Scientist: The target is a carboxymuconolactone decarboxylase family protein from Halieaceae: MIDERFEAGMNVINELFPPTDGQEKPQPPYPEEIAADFAKFSVSTVMGDIWGREGLDKSKRALITIGALTVMDKPQQLKSYIEAALTLGVSRSEISEAIMHVSMYGGVPSAIQALAVAKEVFES

The starting nanobody, numbered sequentially like the target, is: QVQLVESGGGSVQAGGSLRLSCAASGYTASLRIMGWFRQAPGKEREGVAALIYSFGITYYADSVKGRFTVSLDNAKNTVYLQMNSLKPEDTALYYCAAARGYSPKGLNEGIYDYWGQGTQVTVSA

Predicted complex (target, then binder):
């Protein structure tokens, strides 16, 4: 049986994180005992159920996500979504402004770290 | 460009085992799904098994579930098909295939971008 939520989630992944010839192959960061089940769950929910909603463009969702990950101090995830934002056509300026914006609400130290992550992505 | 080369085919009696290998070369970092297909004489090519790289998700045709196992050696860019409890009905030319994008339709040949030339498996009664 085809899981429609999982298929929708995989379509979103292909859009946000398309394969490129210069990148390392993706590797699951999860224990083998749970990796497939967790991937099915997270892809179906995060990507399929939420990112796949029509009420807000994915480029705008990326800016919200960047802001949230800045405040949460999650630099590994932040790197991925800055890359996804660039793939969606969000400018370096817009990404930088999103981080600047949330510095008023999440604190300047978190914004300092997030801007360093952004610079690393832009220069790579 | 990606090139796929199958090996490990041969003749075996029913109940036996074979392990097929598919070596991928070229721009392999972009690959997301590897699959095995087979075509018996006079029949259409059918999906046998597939593996989605980073998720560890596998698909199997009903006719091979419990007997065949697909696996991947990422370091060698090689996918394997371990075939146990072989039956005469498994006699076919086995193809390896690879896709750049993710899809839940791993047994559907339409999603695959690259194909090997095939390796013959013959199972005698």
């Amino acid at each position: 049986m085809i899981d429609e939520r999982f298929e929708a989630g995989m379509n979103v992944i292909n859009e946000l994180f398309p394969p490129t010839d210069g990148q390392e192959k993706p590797q699951p960061p999860y224990p083998e005992e749970i990796a497939a089940d967790f991937a099915k769950f997270s892809v179906s929910t995060v990507m399929g159920d939420i990112w796949g909603r029509e009420g807000l463009d994915k480029s705008k969702r990326a800016l919200i996500t960047i802001g949230a990950l800045t405040v949460m101090d999650k630099p590994q995830q932040l790197k991925s979504y800055i890359e996804a934002a660039l793939t969606l056509g969000v400018s370096r300026s817009e990404i930088s402004e999103a981080i600047m914006h949330v510095s008023m609400y999440g604190g300047v130290p978190s914004a300092i770290q997030a801007l360093a992550v952004a610079k690393e992505v832009f220069e790579s | 460009q990606v090139q796929l080369v199958e090996s490990g085919g041969g003749s075996v009696q029913a109940g036996g085992s074979l392990r097929l290998s598919c070596a991928a070369s070229g721009y392999t970092a972009s690959l997301r799904i590897m699959g095995w297909f087979r075509q018996a004489p006079g029949k259409e090519r059918e999906g046998v098994a597939a593996l989605i790289y980073s998720f560890g998700i596998t698909y199997y045709a009903d006719s091979v579930k419990g007997r065949f196992t697909v696996s991947l050696d990422n370091a060698k860019n090689t996918v394997y098909l371990q075939m146990n409890s072989l039956k005469p009905e498994d006699t076919a030319l086995y193809y390896c295939a690879a896709a750049r994008g993710y899809s839940p339709k791993g047994l559907n040949e339409g999603i695959y971008d690259y194909w090997g030339q095939g390796t013959q498996v013959t199972v005698s009664a």

Colleague: The structures and binding effects here are all computed, and would take experiments to confirm.

Scientist: The binder's Tyr53, in CDR2, only grazes target Lys25. What's the likely effect of Tyr53Phe?

Colleague: No real change in predicted binding. Without the hydroxyl, the ring rests against Lys25, and binder Asn74 gains a hydrogen bond to target Gln27. Neither brings a clear benefit, so the starting design stays.

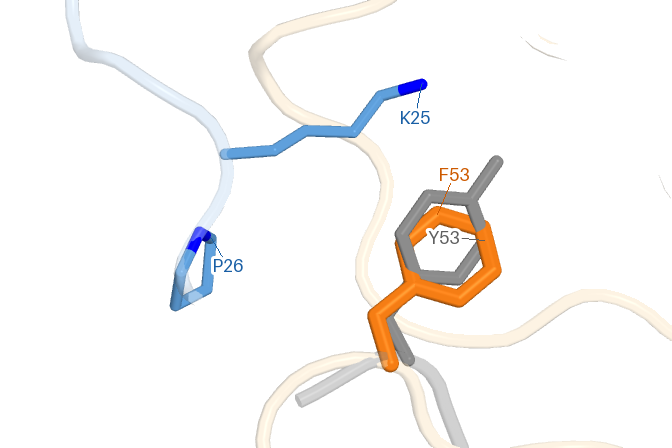
Tyr53Phe beside target Lys25 and Pro26, with the old side chain gray, the new one orange and target residues blue. Each close-up shows one of several predicted models, with close polar atoms joined by dashes; the text follows the consensus of the predictions, so the two can differ.

Scientist: In CDR1, Ser30 lightly touches target Pro19, Thr20 and Asp21, while Arg32 lies against target Pro19 and Pro26. Is Ser30Ala with Arg32Lys a neutral change for binding?

Colleague: No, it's predicted to be detrimental, and both are dropped. This mutant can't be placed reliably on the target, so no contacts explain the loss, and neither substitution can be singled out.

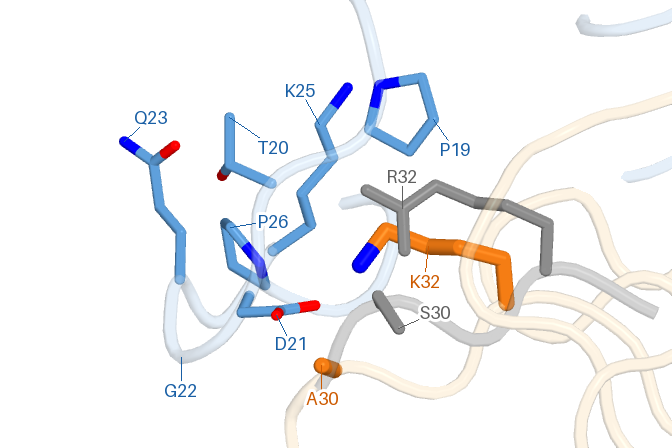
Ser30Ala and Arg32Lys with the target loop, including Pro19, Thr20, Asp21 and Pro26.

Scientist: Gly101, in CDR3, hardly reaches target Asn14. Does Gly101Leu weaken binding?

Colleague: No, it greatly strengthens predicted binding. Leucine packs against target Asn14 and Pro19, where a helix gives way to a loop, and probably fills space that glycine leaves empty. This mutant becomes the best design so far.

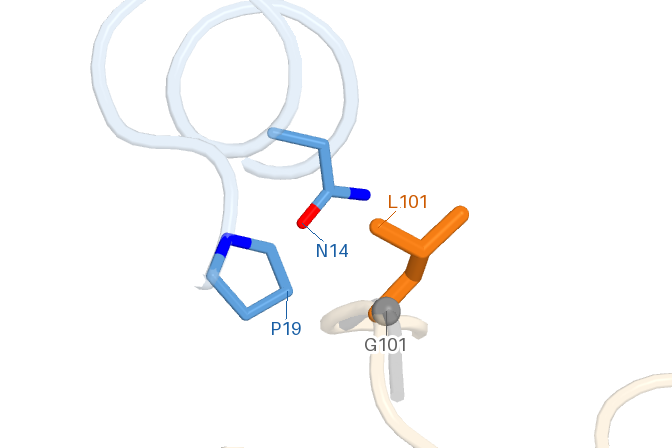
Gly101Leu with target Asn14 and Pro19.

Scientist: Further along CDR3, Ser103 brushes target Met10, and Pro104 sits against target Ile2, Glu7 and Met10. Would Ser103Gly with Pro104Lys be a gain or a loss?

Colleague: A large predicted loss, so the pair is left out. The mutant has no dependable modelled position on the target. Adding glycine while removing proline may loosen the loop, but this doesn't separate their effects.

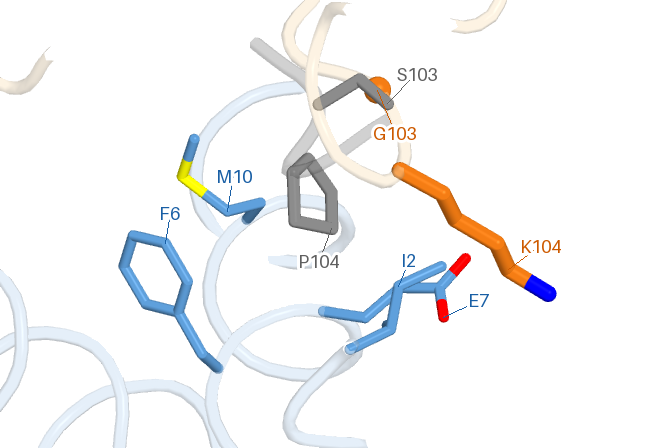
Ser103Gly and Pro104Lys laid onto the earlier design's pose, with target Ile2, Phe6, Glu7 and Met10.

Scientist: Tyr102 in CDR3 contacts target Met10 and Ile13, and its backbone hydrogen-bonds to target Asn14. Is it correct to say that Tyr102Ser outperforms the best design so far?

Colleague: No, it's predicted to underperform badly, and tyrosine stays. Serine keeps the backbone bond and the Met10 contact but no longer reaches Ile13, which suggests the ring is needed to cover this hydrophobic patch. Binder Asn74 also loses its hydrogen bonds to target Lys25, and binder Arg100 comes off target Pro19.

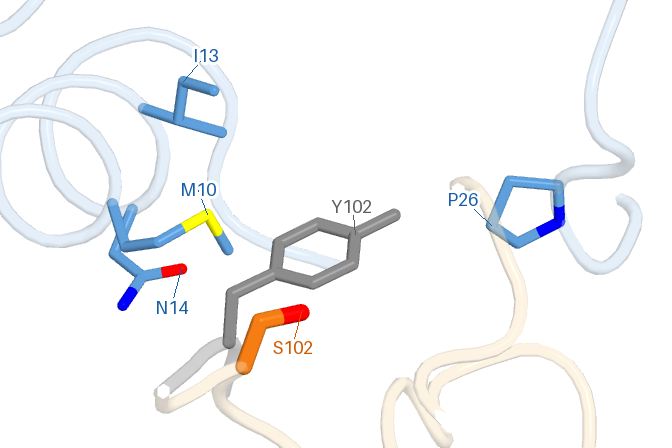
Tyr102Ser with target Met10, Ile13, Asn14 and Pro26.

Scientist: Suppose someone swaps in Ser103Gly alone, at that CDR3 serine skimming target Met10. Would that be an upgrade?

Colleague: No, a steep downgrade in computed binding, so serine is kept. Glycine still skims Met10, but binder Pro104 loses contact with it, and binder Asn74 and Asn77 lose hydrogen bonds to target Lys25. New contacts from binder Arg32 to target Phe17 and binder Ile52 to target Phe6 don't compensate. Serine may help hold the loop's shape.

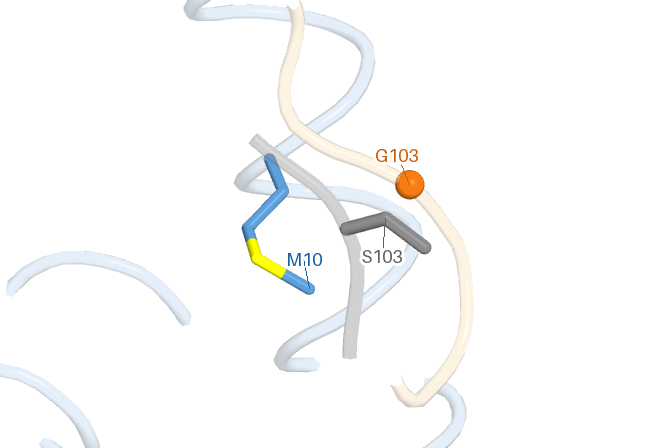
Ser103Gly with target Met10.

Scientist: Binder Tyr102 meets target Met10, Ile13 and Asn14, and binder Pro104 meets target Ile2, Glu7 and Met10. What's the likely effect of Tyr102Trp with Pro104Asp?

Colleague: A large loss is expected, and neither is adopted. Tryptophan keeps tyrosine's contacts and adds packing on Asn14. Aspartate lies against target Phe6 and Glu7, bringing like charges together, and binder Phe55 leaves target Val43. Repulsion is plausible, though either substitution could be responsible.

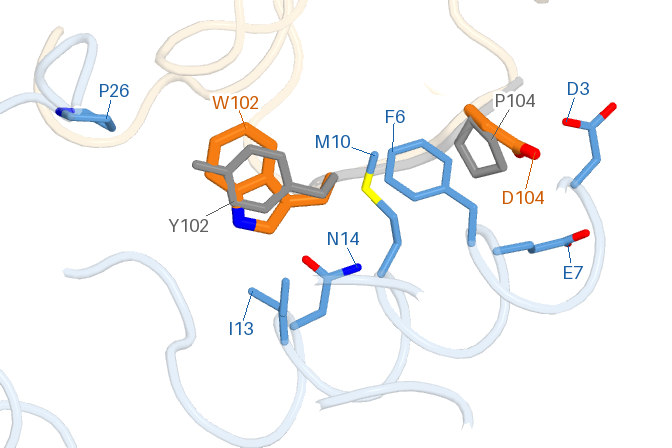
Tyr102Trp and Pro104Asp with target residues including Phe6, Glu7, Met10, Ile13 and Asn14.

Scientist: Back in CDR1, Arg32 rests on target Pro19 and Pro26. Does Arg32Tyr weaken binding?

Colleague: Yes, sharply, in the prediction, so arginine remains. Tyrosine keeps Pro19 and hydrogen-bonds to the backbone of target Phe17, but gives up Pro26, while binder Asn74 loses its bonds to target Lys25. Since the lysine-containing mutant also fares worse, arginine's reach and guanidinium group may suit this loop.

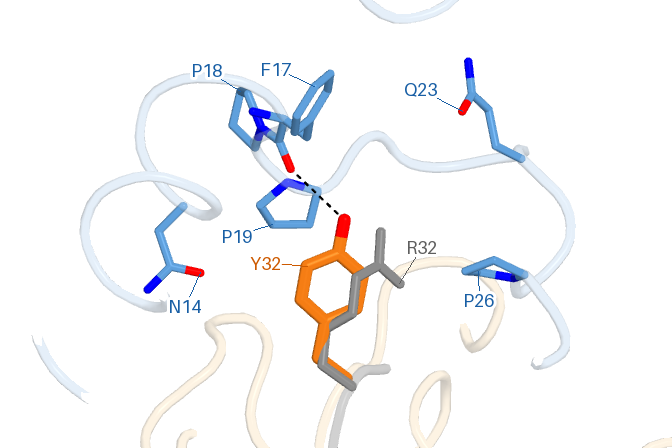
Arg32Tyr with target residues including Asn14, Phe17, Pro19 and Pro26.

Scientist: Asn108 in CDR3 has no lasting contact with the target. Would Asn108Asp be a gain or a loss?

Colleague: Neither one, as modelled, and it isn't carried forward. Aspartate makes no lasting contact either, so its charge is probably too far away to matter.

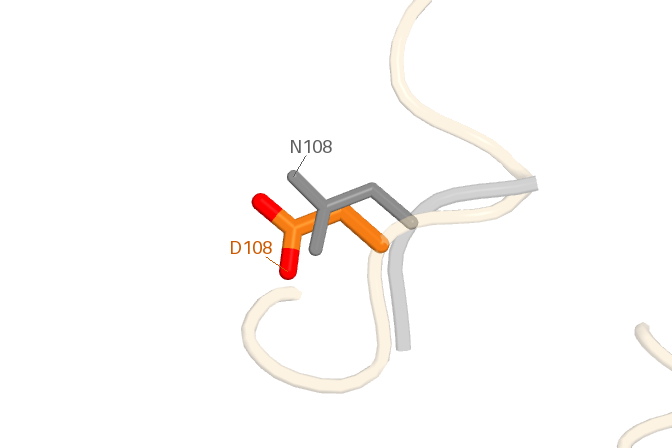
Asn108Asp, with no target residue close enough to be drawn.

Scientist: Ile57 in CDR2 lies against target Phe6, Ala36 and Lys40. Is it correct to say that Ile57Glu outperforms the best design so far?

Colleague: No, predicted binding is on par, so isoleucine stays. Glutamate still touches Phe6 and Lys40 and forms a salt bridge with the lysine, but loses Ala36. The charge pair may only repay the cost of giving up hydrophobic contact and partly burying a carboxylate.

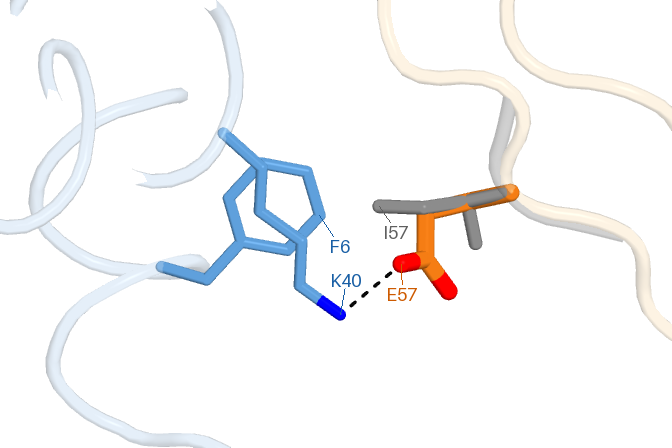
Ile57Glu with target Phe6 and Lys40, the old binder laid onto the new pose.

Scientist: Ser54 in CDR2 just reaches target Pro26, Gln27 and Pro28. Suppose someone swaps in Ser54Gly. Would that be an upgrade?

Colleague: No, more of a wash in the prediction, and it isn't kept. Glycine makes the same faint contacts, suggesting that the serine side chain adds little.

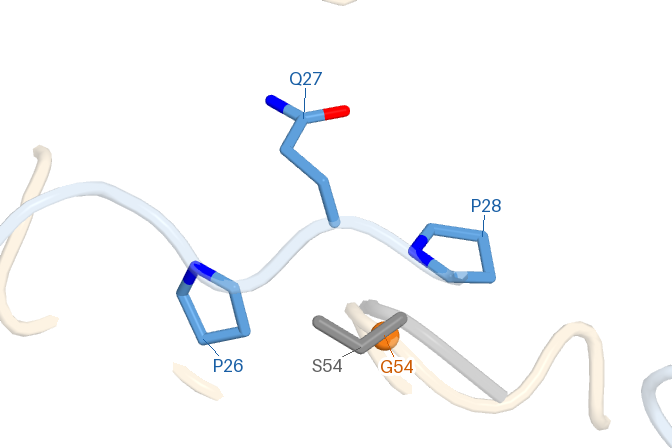
Ser54Gly with target Pro26, Gln27 and Pro28.

Scientist: Binder Tyr53 still only grazes target Lys25. What's the likely effect of Tyr53His?

Colleague: A gain in predicted binding, making this the best design so far, with Leu101 retained. Histidine also only grazes Lys25, so its own contacts don't explain the gain. Elsewhere, binder Arg32 hydrogen-bonds to target Asn14 and the Phe17 backbone, and binder Ala29 meets target Gln23, while framework Asn74 and Asn77 lose their bonds to Lys25. A ring smaller than tyrosine's or phenylalanine's may let the loops settle differently.

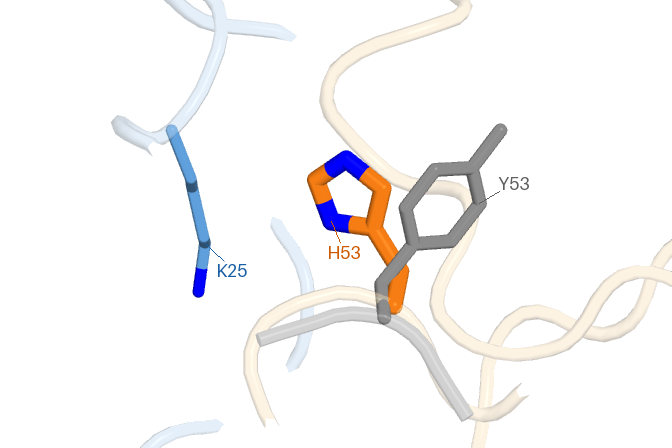
Tyr53His with target Lys25.

Scientist: Binder Tyr102 still covers target Met10 and Ile13, with its backbone bonded to Asn14. Is Tyr102Trp alone a neutral change?

Colleague: No, it's computed to be very detrimental, and it's discarded. Tryptophan holds those contacts and adds packing on Asn14, but the binder loses the new Arg32 hydrogen bonds and Ala29's contact with target Gln23. The larger ring may shift the binder, making tyrosine a better size than either tryptophan or serine.

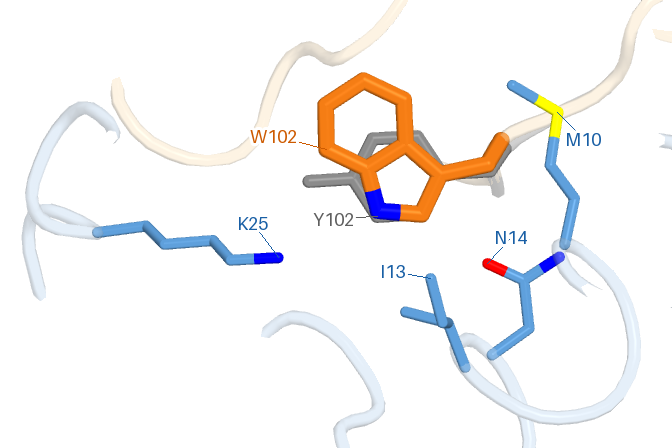
Tyr102Trp with target Met10, Ile13, Asn14 and Lys25.

Scientist: Ser54 in CDR2 brushes target Pro26 and Pro28, and Lys105 in CDR3 forms a salt bridge with target Glu7. Does Ser54Asp with Lys105Arg weaken binding?

Colleague: No, it strengthens predicted binding, and both join the best design so far. Arginine keeps the salt bridge and leans on target Ile2, while aspartate only skims target Pro26 and Pro29. Binder His53 now meets target Pro28, binder Asn74 rests on target Lys25, and binder Phe55 forms a backbone-to-backbone hydrogen bond with target Ala36. Either arginine's added surface or a reseated CDR2 could help, so neither substitution gets sole credit.

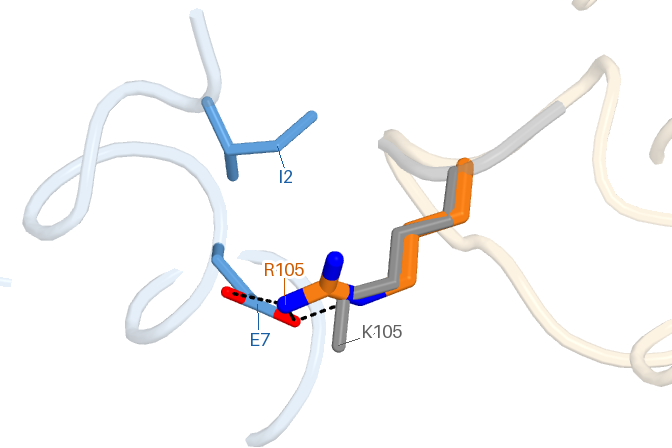
Lys105Arg with target Ile2 and Glu7.

Scientist: Binder Ile57 now sits against target Phe6 and Ala36. Would Ile57Tyr be a gain or a loss?

Colleague: A large predicted loss, so isoleucine is retained. Tyrosine reaches instead to target Met1 and Ile2, touching both and hydrogen-bonding to their backbone. Binder Phe55 gains target Phe6 but loses Met10 and its bond to Ala36, and binder His53 leaves target Pro28. Since glutamate is tolerated here, the ring's bulk is the likelier problem.

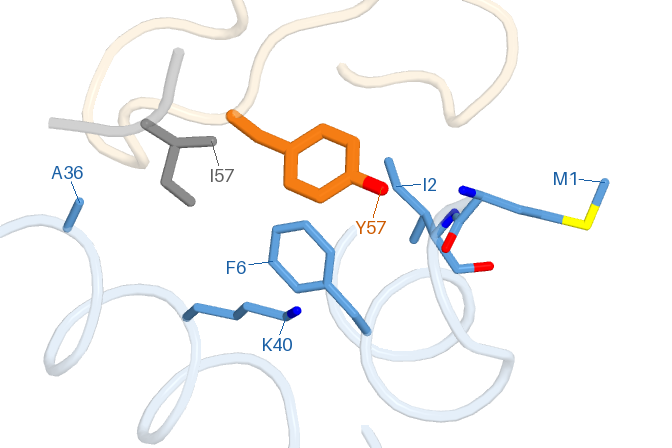
Ile57Tyr with target Met1, Ile2, Phe6, Ala36 and Lys40.

Scientist: Which design is best overall?

Colleague: The one carrying Tyr53His, Ser54Asp, Gly101Leu and Lys105Arg. It's predicted to bind far better than the start, with a confidently modelled interface. Its sequence is: QVQLVESGGGSVQAGGSLRLSCAASGYTASLRIMGWFRQAPGKEREGVAALIHDFGITYYADSVKGRFTVSLDNAKNTVYLQMNSLKPEDTALYYCAAARLYSPRGLNEGIYDYWGQGTQVTVSA

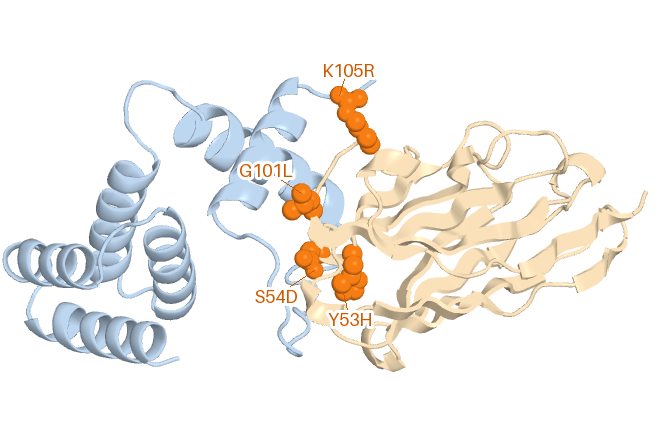
The whole final complex, with the target pale blue, the binder pale orange and side chains that differ from the start as orange spheres.

Scientist: What does this target want from a binder?

Colleague: The predictions favor a CDR3 that fits closely along the target helix from Phe6 to Asn14. That means hydrophobic leucine at binder position 101, reaching target Asn14 and Pro19, and tyrosine at 102, covering target Met10 and Ile13. Binder Ser103 and Pro104 probably shape the loop, and a positive side chain at 105 pairs with target Glu7.

Along the target's loop, they favor binder Arg100 paired with target Asp21, and binder Arg32 bonded to target Asn14 and the Phe17 backbone. In CDR2, they favor histidine at 53, and Phe55 lies over target Met10, Ala39 and Val43, though neither it nor Arg100 is varied here. Binder position 57 accepts a medium-sized side chain against target Phe6, and position 54 is tolerant.

The predictions argue against glycine at binder position 103, a much smaller or larger residue at 102, and tyrosine at 32 or 57. Less certainly, they also disfavor a charged residue at 104, where an acid would sit beside target Glu7.